# An antibody Fv against a transposase IS200-like protein

The target is a transposase IS200-like domain-containing protein from Bacteroidota.

Target sequence: MPVRFQHDQQPNSIYFVTFTCYKWLPLFRETNAYDAVYKWFDSLYRNNIYVTGYVIMPNHVHALLYFPQMPKSLNTIIGNAKRFLAYQIIRRLEEKKPLTCWIHCMPV

Starting Fv, numbered sequentially along each chain: VH: EVQLVESGGGLVQPGGSLRLSCAASGYTFSYYTMNWVRQAPGKGLEWVGMIDPGDGKTRYNQKFKDRFTISVDKSKNTLYLQMNSLRAEDTAVYYCARDLSELNPGDLAYWGQGTLVTVSS VL: DIQMTQSPSSLSASVGDRVTITCRASKTIYDFLAWYQQKPGKAPKLLIYSADELQSGVPSRFSGSGSGTDFTLTISSLQPEDFATYYCQQPVFLPSTFGQGTKVEIK

Predicted starting complex, target first:
Amino acid sequence: MPVRFQHDQQPNSIYFVTFTCYKWLPLFRETNAYDAVYKWFDSLYRNNIYVTGYVIMPNHVHALLYFPQMPKSLNTIIGNAKRFLAYQIIRRLEEKKPLTCWIHCMPV
Amino acid sequence: EVQLVESGGGLVQPGGSLRLSCAASGYTFSYYTMNWVRQAPGKGLEWVGMIDPGDGKTRYNQKFKDRFTISVDKSKNTLYLQMNSLRAEDTAVYYCARDLSELNPGDLAYWGQGTLVTVSS
Amino acid sequence: DIQMTQSPSSLSASVGDRVTITCRASKTIYDFLAWYQQKPGKAPKLLIYSADELQSGVPSRFSGSGSGTDFTLTISSLQPEDFATYYCQQPVFLPSTFGQGTKVEIK
């Protein structure tokens, strides 16, 4: 679940965002979807949004985003990112066998 | 302005081959997945396949995998559809289409006007 | 393959009517649902993406809703230029699939 923004949208702000995989499954590792996260970062740079720090873990992503000029809708930007990363993960999971996913899921 | 222009359609006999082209302009070609979608006369839309021009990876509707090949020439910003072993049921208007944005793959916001392929004796 | 079933297959309506078209996916597609409008002899036009996001340049009388398997396109007050065929599409599972279409005709 992403971290909620602290206040109303303001320019020159730094926001901490988190994208967590369903049930803490290590889906970034299982799908090798790290390049999709960097593609998202590239799209941010093209829109004058800068990633000042990040961690990509097997099961979640943390990022610090600097907004020198706030866009029309911050929620839309974050929503698009979530949908894009989910799309990449879903697509790559479809390319893998479902039994592989079961084998990599840790037992309770 | 994004522009997509298909060409290469026409009349072809069953068992024949045809290559369609889609000339793209107004955007960075390698950033966006390109799609082929077809529509038989009086029928609905059918996805043929797609290609990522950045790495050349293709995905096909399995219905067409053995007969149709999607490729690009990045130096010409051109998408191709090679169709072999054509059948009457392949008669359709063929559209090329581009994604809405880098982060909205598969949402087809930009379409050409289509090129008609007729497969008839 | 994911089957996309639209309802109804066709409808007749008058200018000013509220029109509702539904689309059902054979398994969850989350919010990965697009709606297209197509007029005879023309390429499809994207109306809605991500289930409820209005494409630029599309009139606000068009709206989308739903998630999971059940989705709706609504035209709040039908205009003469809205008589067309409408398609839903899921872009996330391969092969990408479209609904069979809904033809909206003038009454």
């Amino acid at each position: 679940m992403p971290v909620r923004f602290q206040h109303d949208q303001q320019p020159n702000s730094i926001y901490f965002v988190t994208f967590t995989c369903y049930k803490w499954l290590p889906l970034f590792r299982e799908t090798n979807a790290y390049d999709a996260v960097y593609k998202w970062f590239d799209s941010l740079y093209r829109n004058n949004i800068y990633v000042t720090g990040y961690v990509i873990m097997p099961n979640h992503v943390h990022a610090l985003l600097y907004f020198p000029q706030m866009p029309k809708s911050l929620n839309t930007i974050i929503g698009n990112a979530k949908r894009f990363l989910a799309y990449q993960i879903i697509r790559r999971l479809e390319e893998k066998k479902p039994l592989t996913c079961w084998i990599h899921c840790m037992p309770v | 302005e994004v522009q997509l222009v298909e060409s290469g359609g026409g009349l072809v006999q069953p068992g024949g081959s045809l290559r369609l082209s889609c000339a793209a302009s107004g955007y960075t070609f390698s950033y966006y997945t390109m799609n082929w979608v077809r529509q038989a006369p009086g029928k609905g839309l059918e996805w043929v396949g797609m290609i990522d021009p950045g790495d050349g990876k293709t995905r096909y509707n399995q219905k067409f995998k053995d007969r149709f090949t999607i490729s690009v020439d990045k130096s010409k910003n051109t998408l191709y559809l090679q169709m072999n072993s054509l059948r009457a049921e392949d008669t359709a208007v063929y559209y090329c289409a581009r994604d809405l944005s880098e982060l909205n793959p598969g949402d087809l916001a930009y379409w050409g006007q289509g090129t008609l392929v007729t497969v008839s004796s | 393959d994911i089957q996309m079933t639209q309802s109804p297959s066709s409808l007749s309506a008058s200018v000013g009517d509220r029109v509702t078209i539904t689309c059902r996916a054979s398994k969850t597609i989350y919010d990965f649902l697009a709606w297209y409008q197509q007029k005879p002899g023309k390429a499809p036009k994207l109306l809605i993406y991500s289930a409820d996001e209005l494409q630029s340049g599309v009139p606000s009388r068009f709206s989308g809703s739903g998630s999971g398997t059940d989705f709706t396109l609504t035209i709040s007050s039908l205009q003469p230029e809205d008589f067309a065929t409408y398609y839903c599409q899921q872009p996330v599972f391969l092969p990408s699939t479209f609904g069979q279409g809904t033809k909206v005709e003038i009454k």

All structures and outcomes here are computed rather than measured, with each effect judged by comparing predicted interfaces.

## The heavy-chain CDR3 loop and its light-chain neighbours

The first variant combines heavy-chain Leu103→Phe with light-chain Ser50→Gly and Phe93→Trp. In the starting design, the leucine rests against target Trp40, Ser43 and Phe84, the serine hydrogen-bonds to target Arg83, and the phenylalanine lies against target Ile90 and Glu94. The variant is predicted to bind far worse than the start. It cannot be placed reliably on the target, so crowding by the larger rings and loss of the serine hydroxyl are only possible explanations.

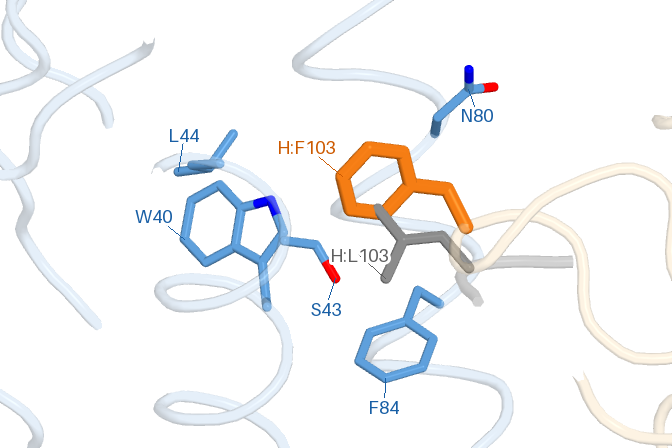
Heavy-chain Leu103→Phe near target Trp40, Ser43 and Phe84, with the old side chain in gray, the new one in orange and target residues in blue. The close-ups each come from a single predicted structure, whose polar contacts are dashed; the text follows the consensus of the predictions, so the two can differ.

Heavy-chain Leu103→Tyr changes the same leucine, now alongside light-chain Leu94→Phe, which replaces a contact with target Arg91. Predicted affinity falls sharply, and no dependable binding mode emerges. An aromatic ring may be too bulky for the space beside target Trp40 and Phe84, although the light-chain substitution could also be responsible.

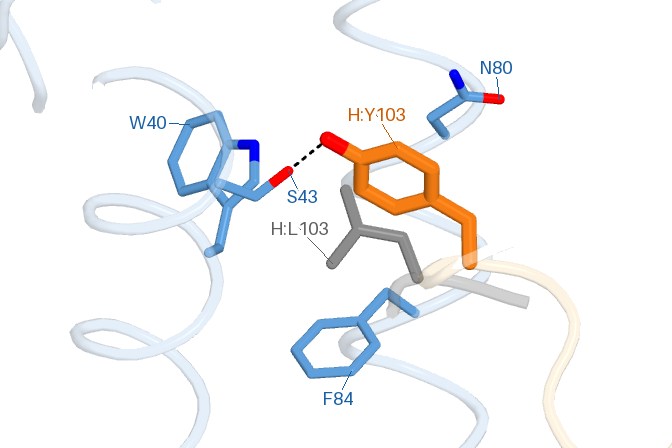
Heavy-chain Leu103→Tyr with target Trp40, Ser43, Asn80 and Phe84.

Heavy-chain Asn104→Leu, made alone, replaces a residue that only grazes target Asn80. This variant scores far below the starting design. Its position on the target is uncertain, and the slight original contact does not explain so large a loss.

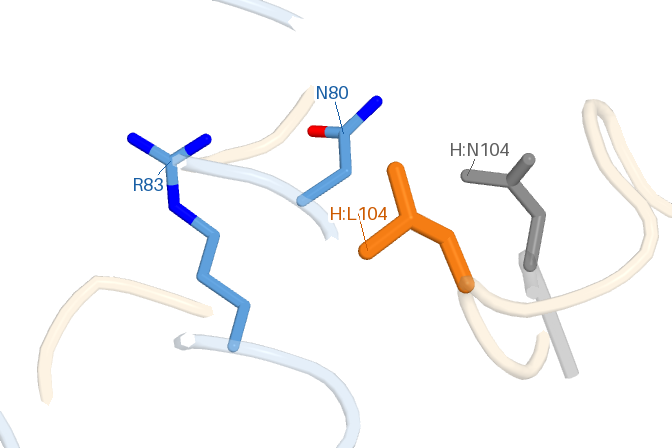
Heavy-chain Asn104→Leu beside target Asn80 and Arg83.

## Around target Arg46 and Tyr87

Heavy-chain Tyr31→Glu exchanges a ring lying against target Arg46 for a carboxylate. The modelled interaction gets much weaker, with no well-defined complex. An opposite charge might seem a natural partner for arginine, but the broad face of tyrosine may support that side chain better than a flexible, strongly hydrated acid.

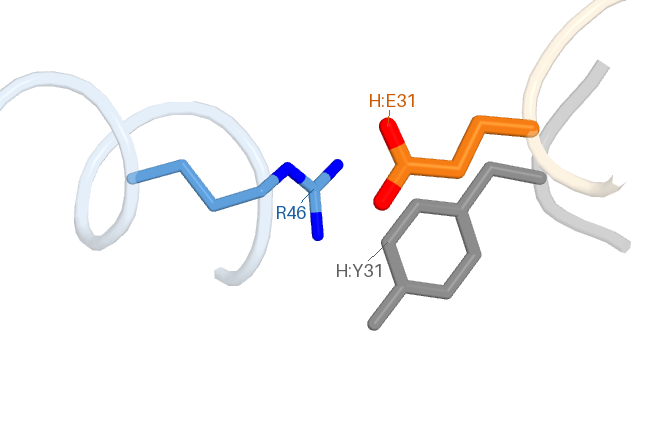
Heavy-chain Tyr31→Glu next to target Arg46.

The next variant carries heavy-chain Pro105→Val with light-chain Val92→Thr and Phe93→Asn. On the target, the proline touches Phe84 and Tyr87, the valine Tyr87 and Ile90, and the phenylalanine Ile90 and Glu94. The combination is predicted to be severely damaging and gives no trustworthy arrangement. Polar groups probably suit this hydrophobic surface poorly, and removing proline may loosen the loop.

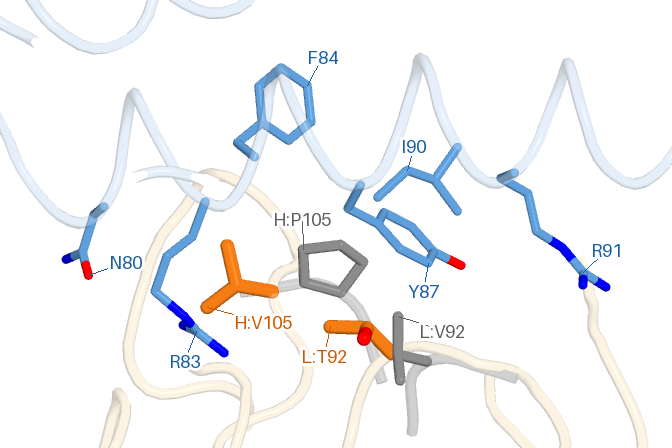
Heavy-chain Pro105→Val and light-chain Val92→Thr near target Phe84, Tyr87 and Ile90.

Heavy-chain Glu102→Trp and Asn104→Ser come together with light-chain Phe32→Asn. The glutamate forms a salt bridge with target Arg46, the asparagine brushes target Asn80, and the phenylalanine covers target Arg83, Ala86 and Tyr87. Predicted affinity drops steeply. The complex is too uncertain to read, but giving up both a charge pair and an aromatic contact is a plausible cause.

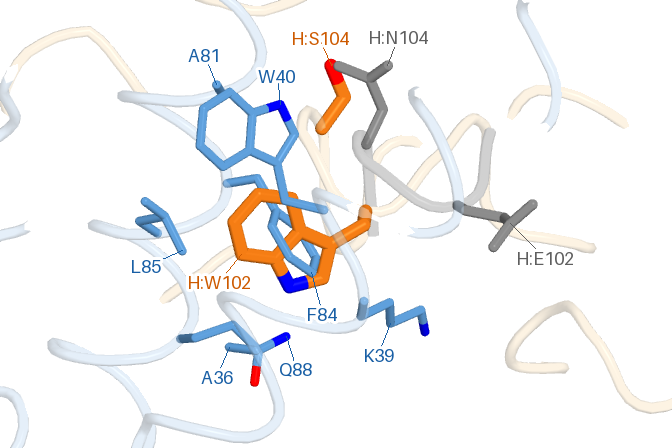
Heavy-chain Glu102→Trp and Asn104→Ser, laid onto the starting design's pose, near target Lys39, Trp40 and Phe84.

Heavy-chain Tyr31→His and light-chain Phe32→Tyr each swap one ring for another, the first at target Arg46 and the second at target Arg83, Ala86 and Tyr87. The pair is predicted to bind far worse, so the starting sequence remains the working design. With no reliable placement to inspect, the cause is unclear, though aromatic character alone appears insufficient at one or both sites.

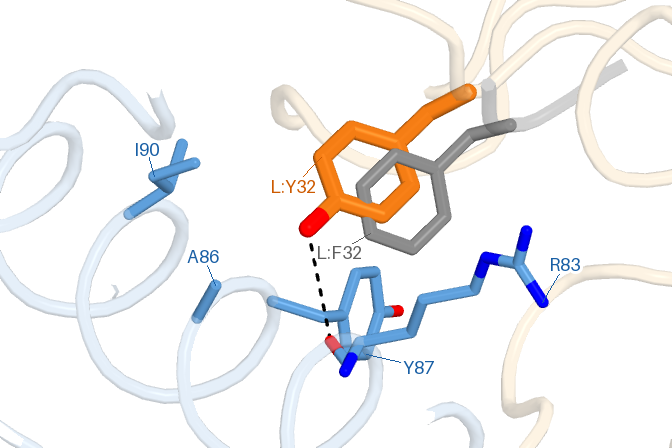
Light-chain Phe32→Tyr among target Arg83, Ala86, Tyr87 and Ile90.

Another variant joins heavy-chain Glu102→Asp and Asn104→Leu to light-chain Leu94→Asp. The old residues, respectively, pair with target Arg46, skim target Asn80 and lean on target Arg91. This variant is predicted to bind better and becomes the working design.

The Fv shifts on the target. Heavy-chain Asp102 keeps the salt bridge and adds a hydrogen bond to target Ser43, while heavy-chain Leu104 settles against target Asn80, Arg83 and Phe84. Light-chain Asp94 has no stable partner. Target Arg83 trades its hydrogen bond with light-chain Ser50 for a salt bridge with light-chain Glu53. Heavy-chain Pro105 leaves target Phe84, and light-chain Val92 leaves target Ile90. Because heavy-chain Asn104→Leu was damaging alone, its fit seems to depend on its companions, perhaps because the shorter acid repositions the loop.

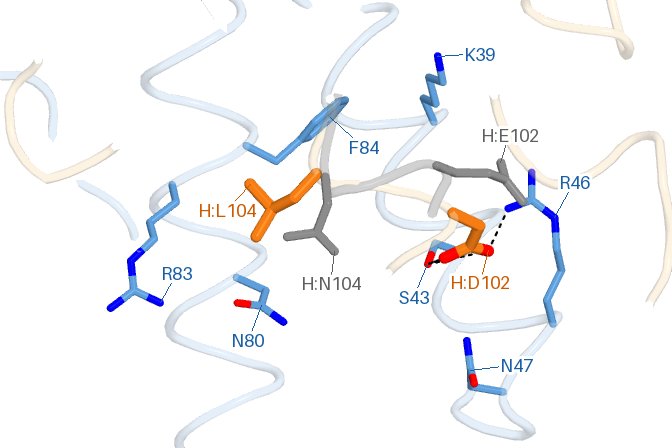
Heavy-chain Glu102→Asp and Asn104→Leu with target Ser43, Arg46, Asn80, Arg83 and Phe84.

## Light-chain CDR3 at target Ile90 and Arg91

Light-chain Val92→Ile adds one carbon to a side chain that now touches only target Tyr87. The modelled interaction gets stronger, and the substitution is kept. Isoleucine reaches target Ile90 as well as Tyr87, and its backbone hydrogen-bonds to target Arg91. Heavy-chain Arg59 gains a hydrogen bond to target Tyr87, while heavy-chain Leu104 moves off target Asn80. The longer side chain probably fills a gap left by the earlier shift.

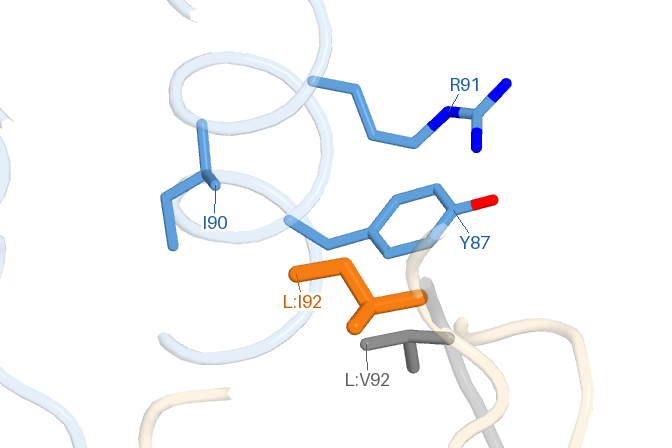
Light-chain Val92→Ile beside target Tyr87, Ile90 and Arg91.

Light-chain Asp94→Gln neutralizes a residue that, in the current working design, forms a salt bridge with target Arg91. Predicted affinity falls, and the aspartate stays. Glutamine finds no lasting contact, light-chain Ile92 loses its hold on target Ile90 and Arg91, and heavy-chain Arg59 loses its hydrogen bond. The charge pair may therefore help position the surrounding loop.

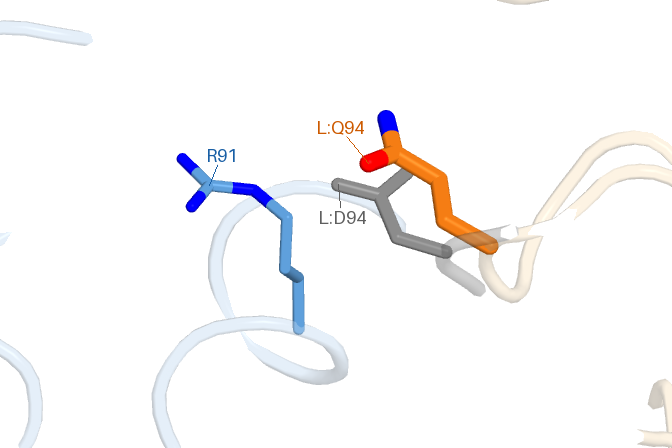
Light-chain Asp94→Gln near target Arg91.

## Heavy-chain CDR3 at target Asn80 and Phe84

Heavy-chain Asp99→Ala and Ser101→Thr alter residues with no consistent target contact. The pair is predicted to be advantageous, and both substitutions enter the working design. Alanine remains out of contact and threonine only brushes target Asn80, so direct contacts do not explain the gain. An effect on loop shape is possible, but neither substitution can be credited alone.

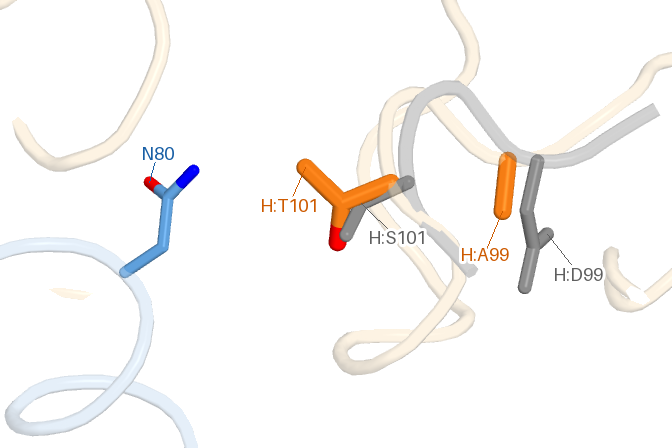
Heavy-chain Asp99→Ala and Ser101→Thr with target Asn80.

Heavy-chain Leu103→Phe is next paired with light-chain Asp94→Phe. The leucine sits against target Trp40, Ser43 and Phe84, and the aspartate pairs with target Arg91. The variant scores far below the working design. Heavy-chain Phe103 touches target Ser43, Asn80 and Phe84 but misses Trp40, and light-chain Phe94 lies against target Arg91 without balancing its charge. Heavy-chain Arg59 exchanges its hydrogen bond for a salt bridge with target Glu95, and light-chain Ile92 loses its backbone bond. A poorly fitting ring and the lost aspartate could both contribute.

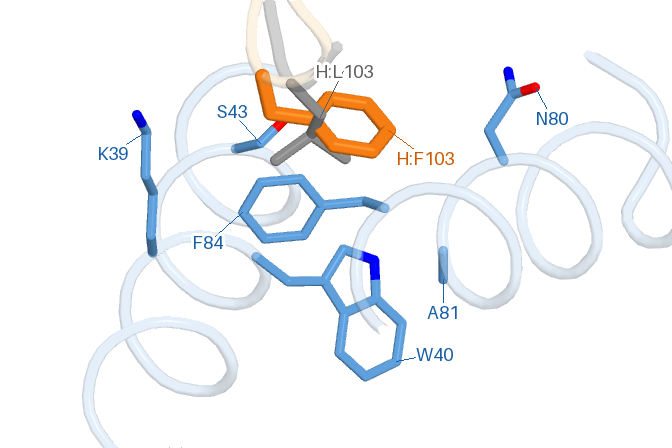
Heavy-chain Leu103→Phe among target Trp40, Ser43, Asn80 and Phe84.

Heavy-chain Leu104→Ile moves the branch point of a side chain resting on target Arg83, Phe84 and Tyr87. Predicted affinity is essentially unchanged, and the working design retains leucine. Isoleucine touches the same residues, and light-chain Ile92 gains some contact with target Arg91. The site seems to accept either shape at this size.

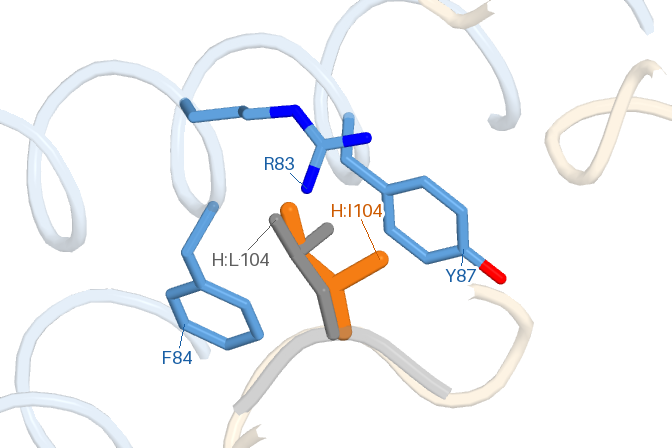
Heavy-chain Leu104→Ile against target Arg83, Phe84 and Tyr87.

Heavy-chain Leu104→Trp presents a much larger side chain to that same patch. The modelled interaction becomes far weaker. Tryptophan keeps target Phe84 and Tyr87 but contacts Asn80 in place of Arg83, suggesting that its rigid ring cannot sit where the compact aliphatic groups do.

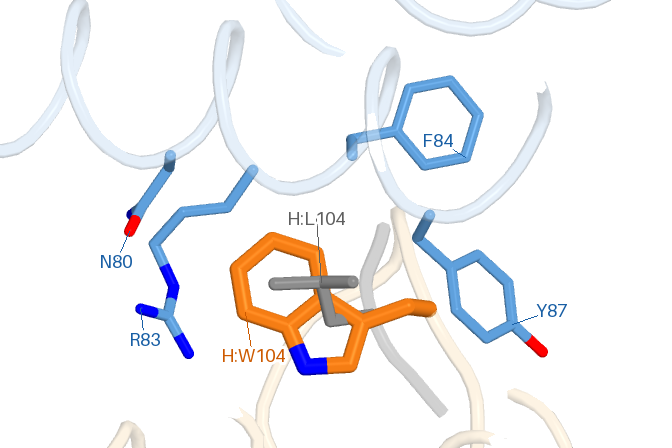
Heavy-chain Leu104→Trp with target Asn80, Arg83, Phe84 and Tyr87.

## The flanking aromatic residues

Heavy-chain Tyr31→Glu returns, with light-chain Phe32→Met and Glu53→Gln. The tyrosine contacts target Arg46, the phenylalanine contacts target Ala86 and Tyr87, and the light-chain glutamate no longer has a regular partner. This variant is predicted to bind worse. Heavy-chain Glu31 lies against target Arg46 without forming a salt bridge, light-chain Met32 keeps only target Tyr87, and light-chain Gln53 just reaches target Arg83. Losing the rings probably outweighs a new contact between heavy-chain Leu103 and target Lys39.

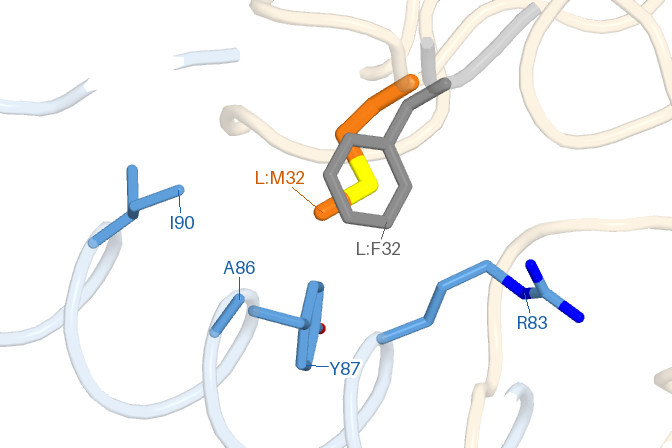
Light-chain Phe32→Met near target Arg83, Ala86, Tyr87 and Ile90.

Heavy-chain Tyr31→Asp and Leu104→Asn are combined with light-chain Phe93→Asp. On the target, the tyrosine meets Arg46, the leucine Arg83, Phe84 and Tyr87, and the phenylalanine Ile90 and Glu94. Predicted affinity falls a long way. Heavy-chain Asp31 still contacts target Arg46, but heavy-chain Asn104 only skims target Asn80 and Phe84, and light-chain Asp93 hardly reaches target Tyr87. Heavy-chain Arg59 loses its hydrogen bond, and light-chain Lys27 its salt bridge with target Glu94. The short polar side chains likely leave hydrophobic surface uncovered.

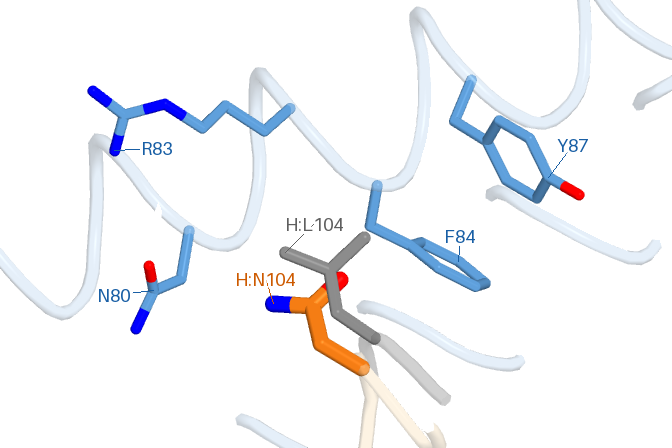
Heavy-chain Leu104→Asn beside target Asn80, Arg83, Phe84 and Tyr87.

Light-chain Phe93→Asp is then made alone, replacing the ring over target Ile90 and Glu94. It is predicted to be damaging, though less so than the preceding combination. The aspartate sits close to target Glu94, so charge repulsion probably adds to the cost of lost packing.

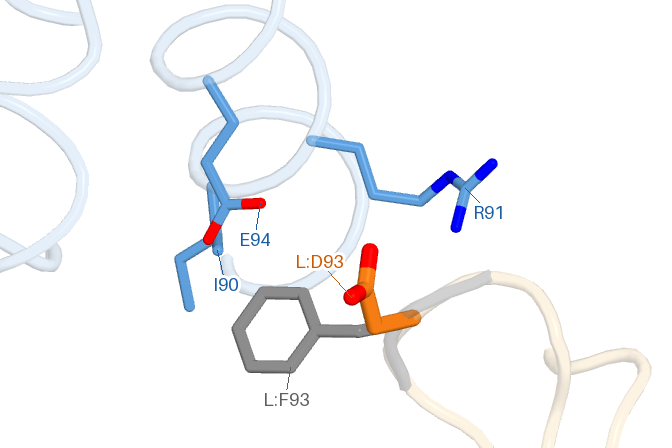
Light-chain Phe93→Asp with target Ile90, Arg91 and Glu94.

Heavy-chain Tyr31→Pro accompanies light-chain Ser50→Thr and Ile92→Val. The tyrosine rests on target Arg46, the serine once again touches and hydrogen-bonds to target Arg83, and the isoleucine spans target Tyr87 and Ile90 with a backbone bond to Arg91. The variant scores far below the working design. Proline and threonine keep their neighbours, but the hydrogen bond to target Arg83 disappears, and valine retains the backbone bond while falling short of target Ile90. These losses may add up, and proline may also strain its loop.

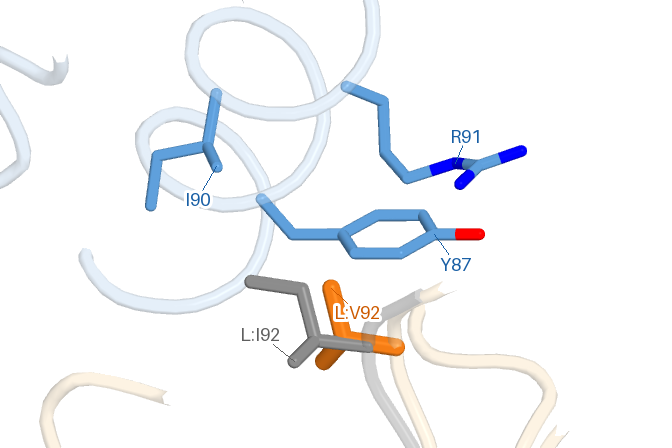
Light-chain Ile92→Val beside target Tyr87, Ile90 and Arg91.

## The interface as a whole

The best design carries heavy-chain Asp99→Ala, Ser101→Thr, Glu102→Asp and Asn104→Leu, with light-chain Val92→Ile and Leu94→Asp. It is predicted to bind far better than the start, although confidence in its modelled interface is only moderate.

Its sequence: VH: EVQLVESGGGLVQPGGSLRLSCAASGYTFSYYTMNWVRQAPGKGLEWVGMIDPGDGKTRYNQKFKDRFTISVDKSKNTLYLQMNSLRAEDTAVYYCARALTDLLPGDLAYWGQGTLVTVSS VL: DIQMTQSPSSLSASVGDRVTITCRASKTIYDFLAWYQQKPGKAPKLLIYSADELQSGVPSRFSGSGSGTDFTLTISSLQPEDFATYYCQQPIFDPSTFGQGTKVEIK

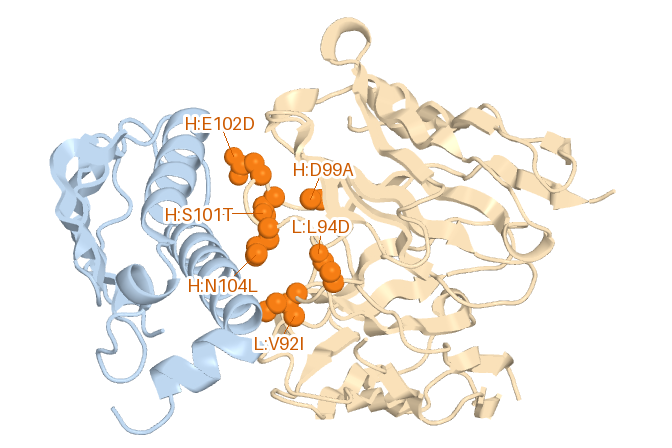
The whole final complex, with the target in pale blue, the binder in pale orange and side chains that differ from the start as orange spheres.

The predictions favor a binder that covers the helical surface around target Trp40, Phe84, Tyr87 and Ile90 with medium-sized aliphatic side chains. That means leucine at heavy-chain 103, leucine or isoleucine at heavy-chain 104, and isoleucine at light-chain 92. The preference at heavy-chain 104 appears only in designs that also carry heavy-chain Asp102 and light-chain Asp94. Around this core, the predictions favor keeping the rings of heavy-chain Tyr31 and light-chain Phe93. Heavy-chain Pro105 and light-chain Phe32 also seem worth keeping, although they, like heavy-chain Leu103, were changed only in combinations.

The target's arginines appear to want specific polar partners: heavy-chain Asp102 for Arg46, light-chain Asp94 for Arg91, and the hydroxyl of light-chain Ser50 for Arg83. The predictions argue against large aromatics at heavy-chain 103 and 104, short polar residues in place of established hydrophobic contacts, an acid facing target Glu94, and an acid at heavy-chain 31, despite the arginine beside it.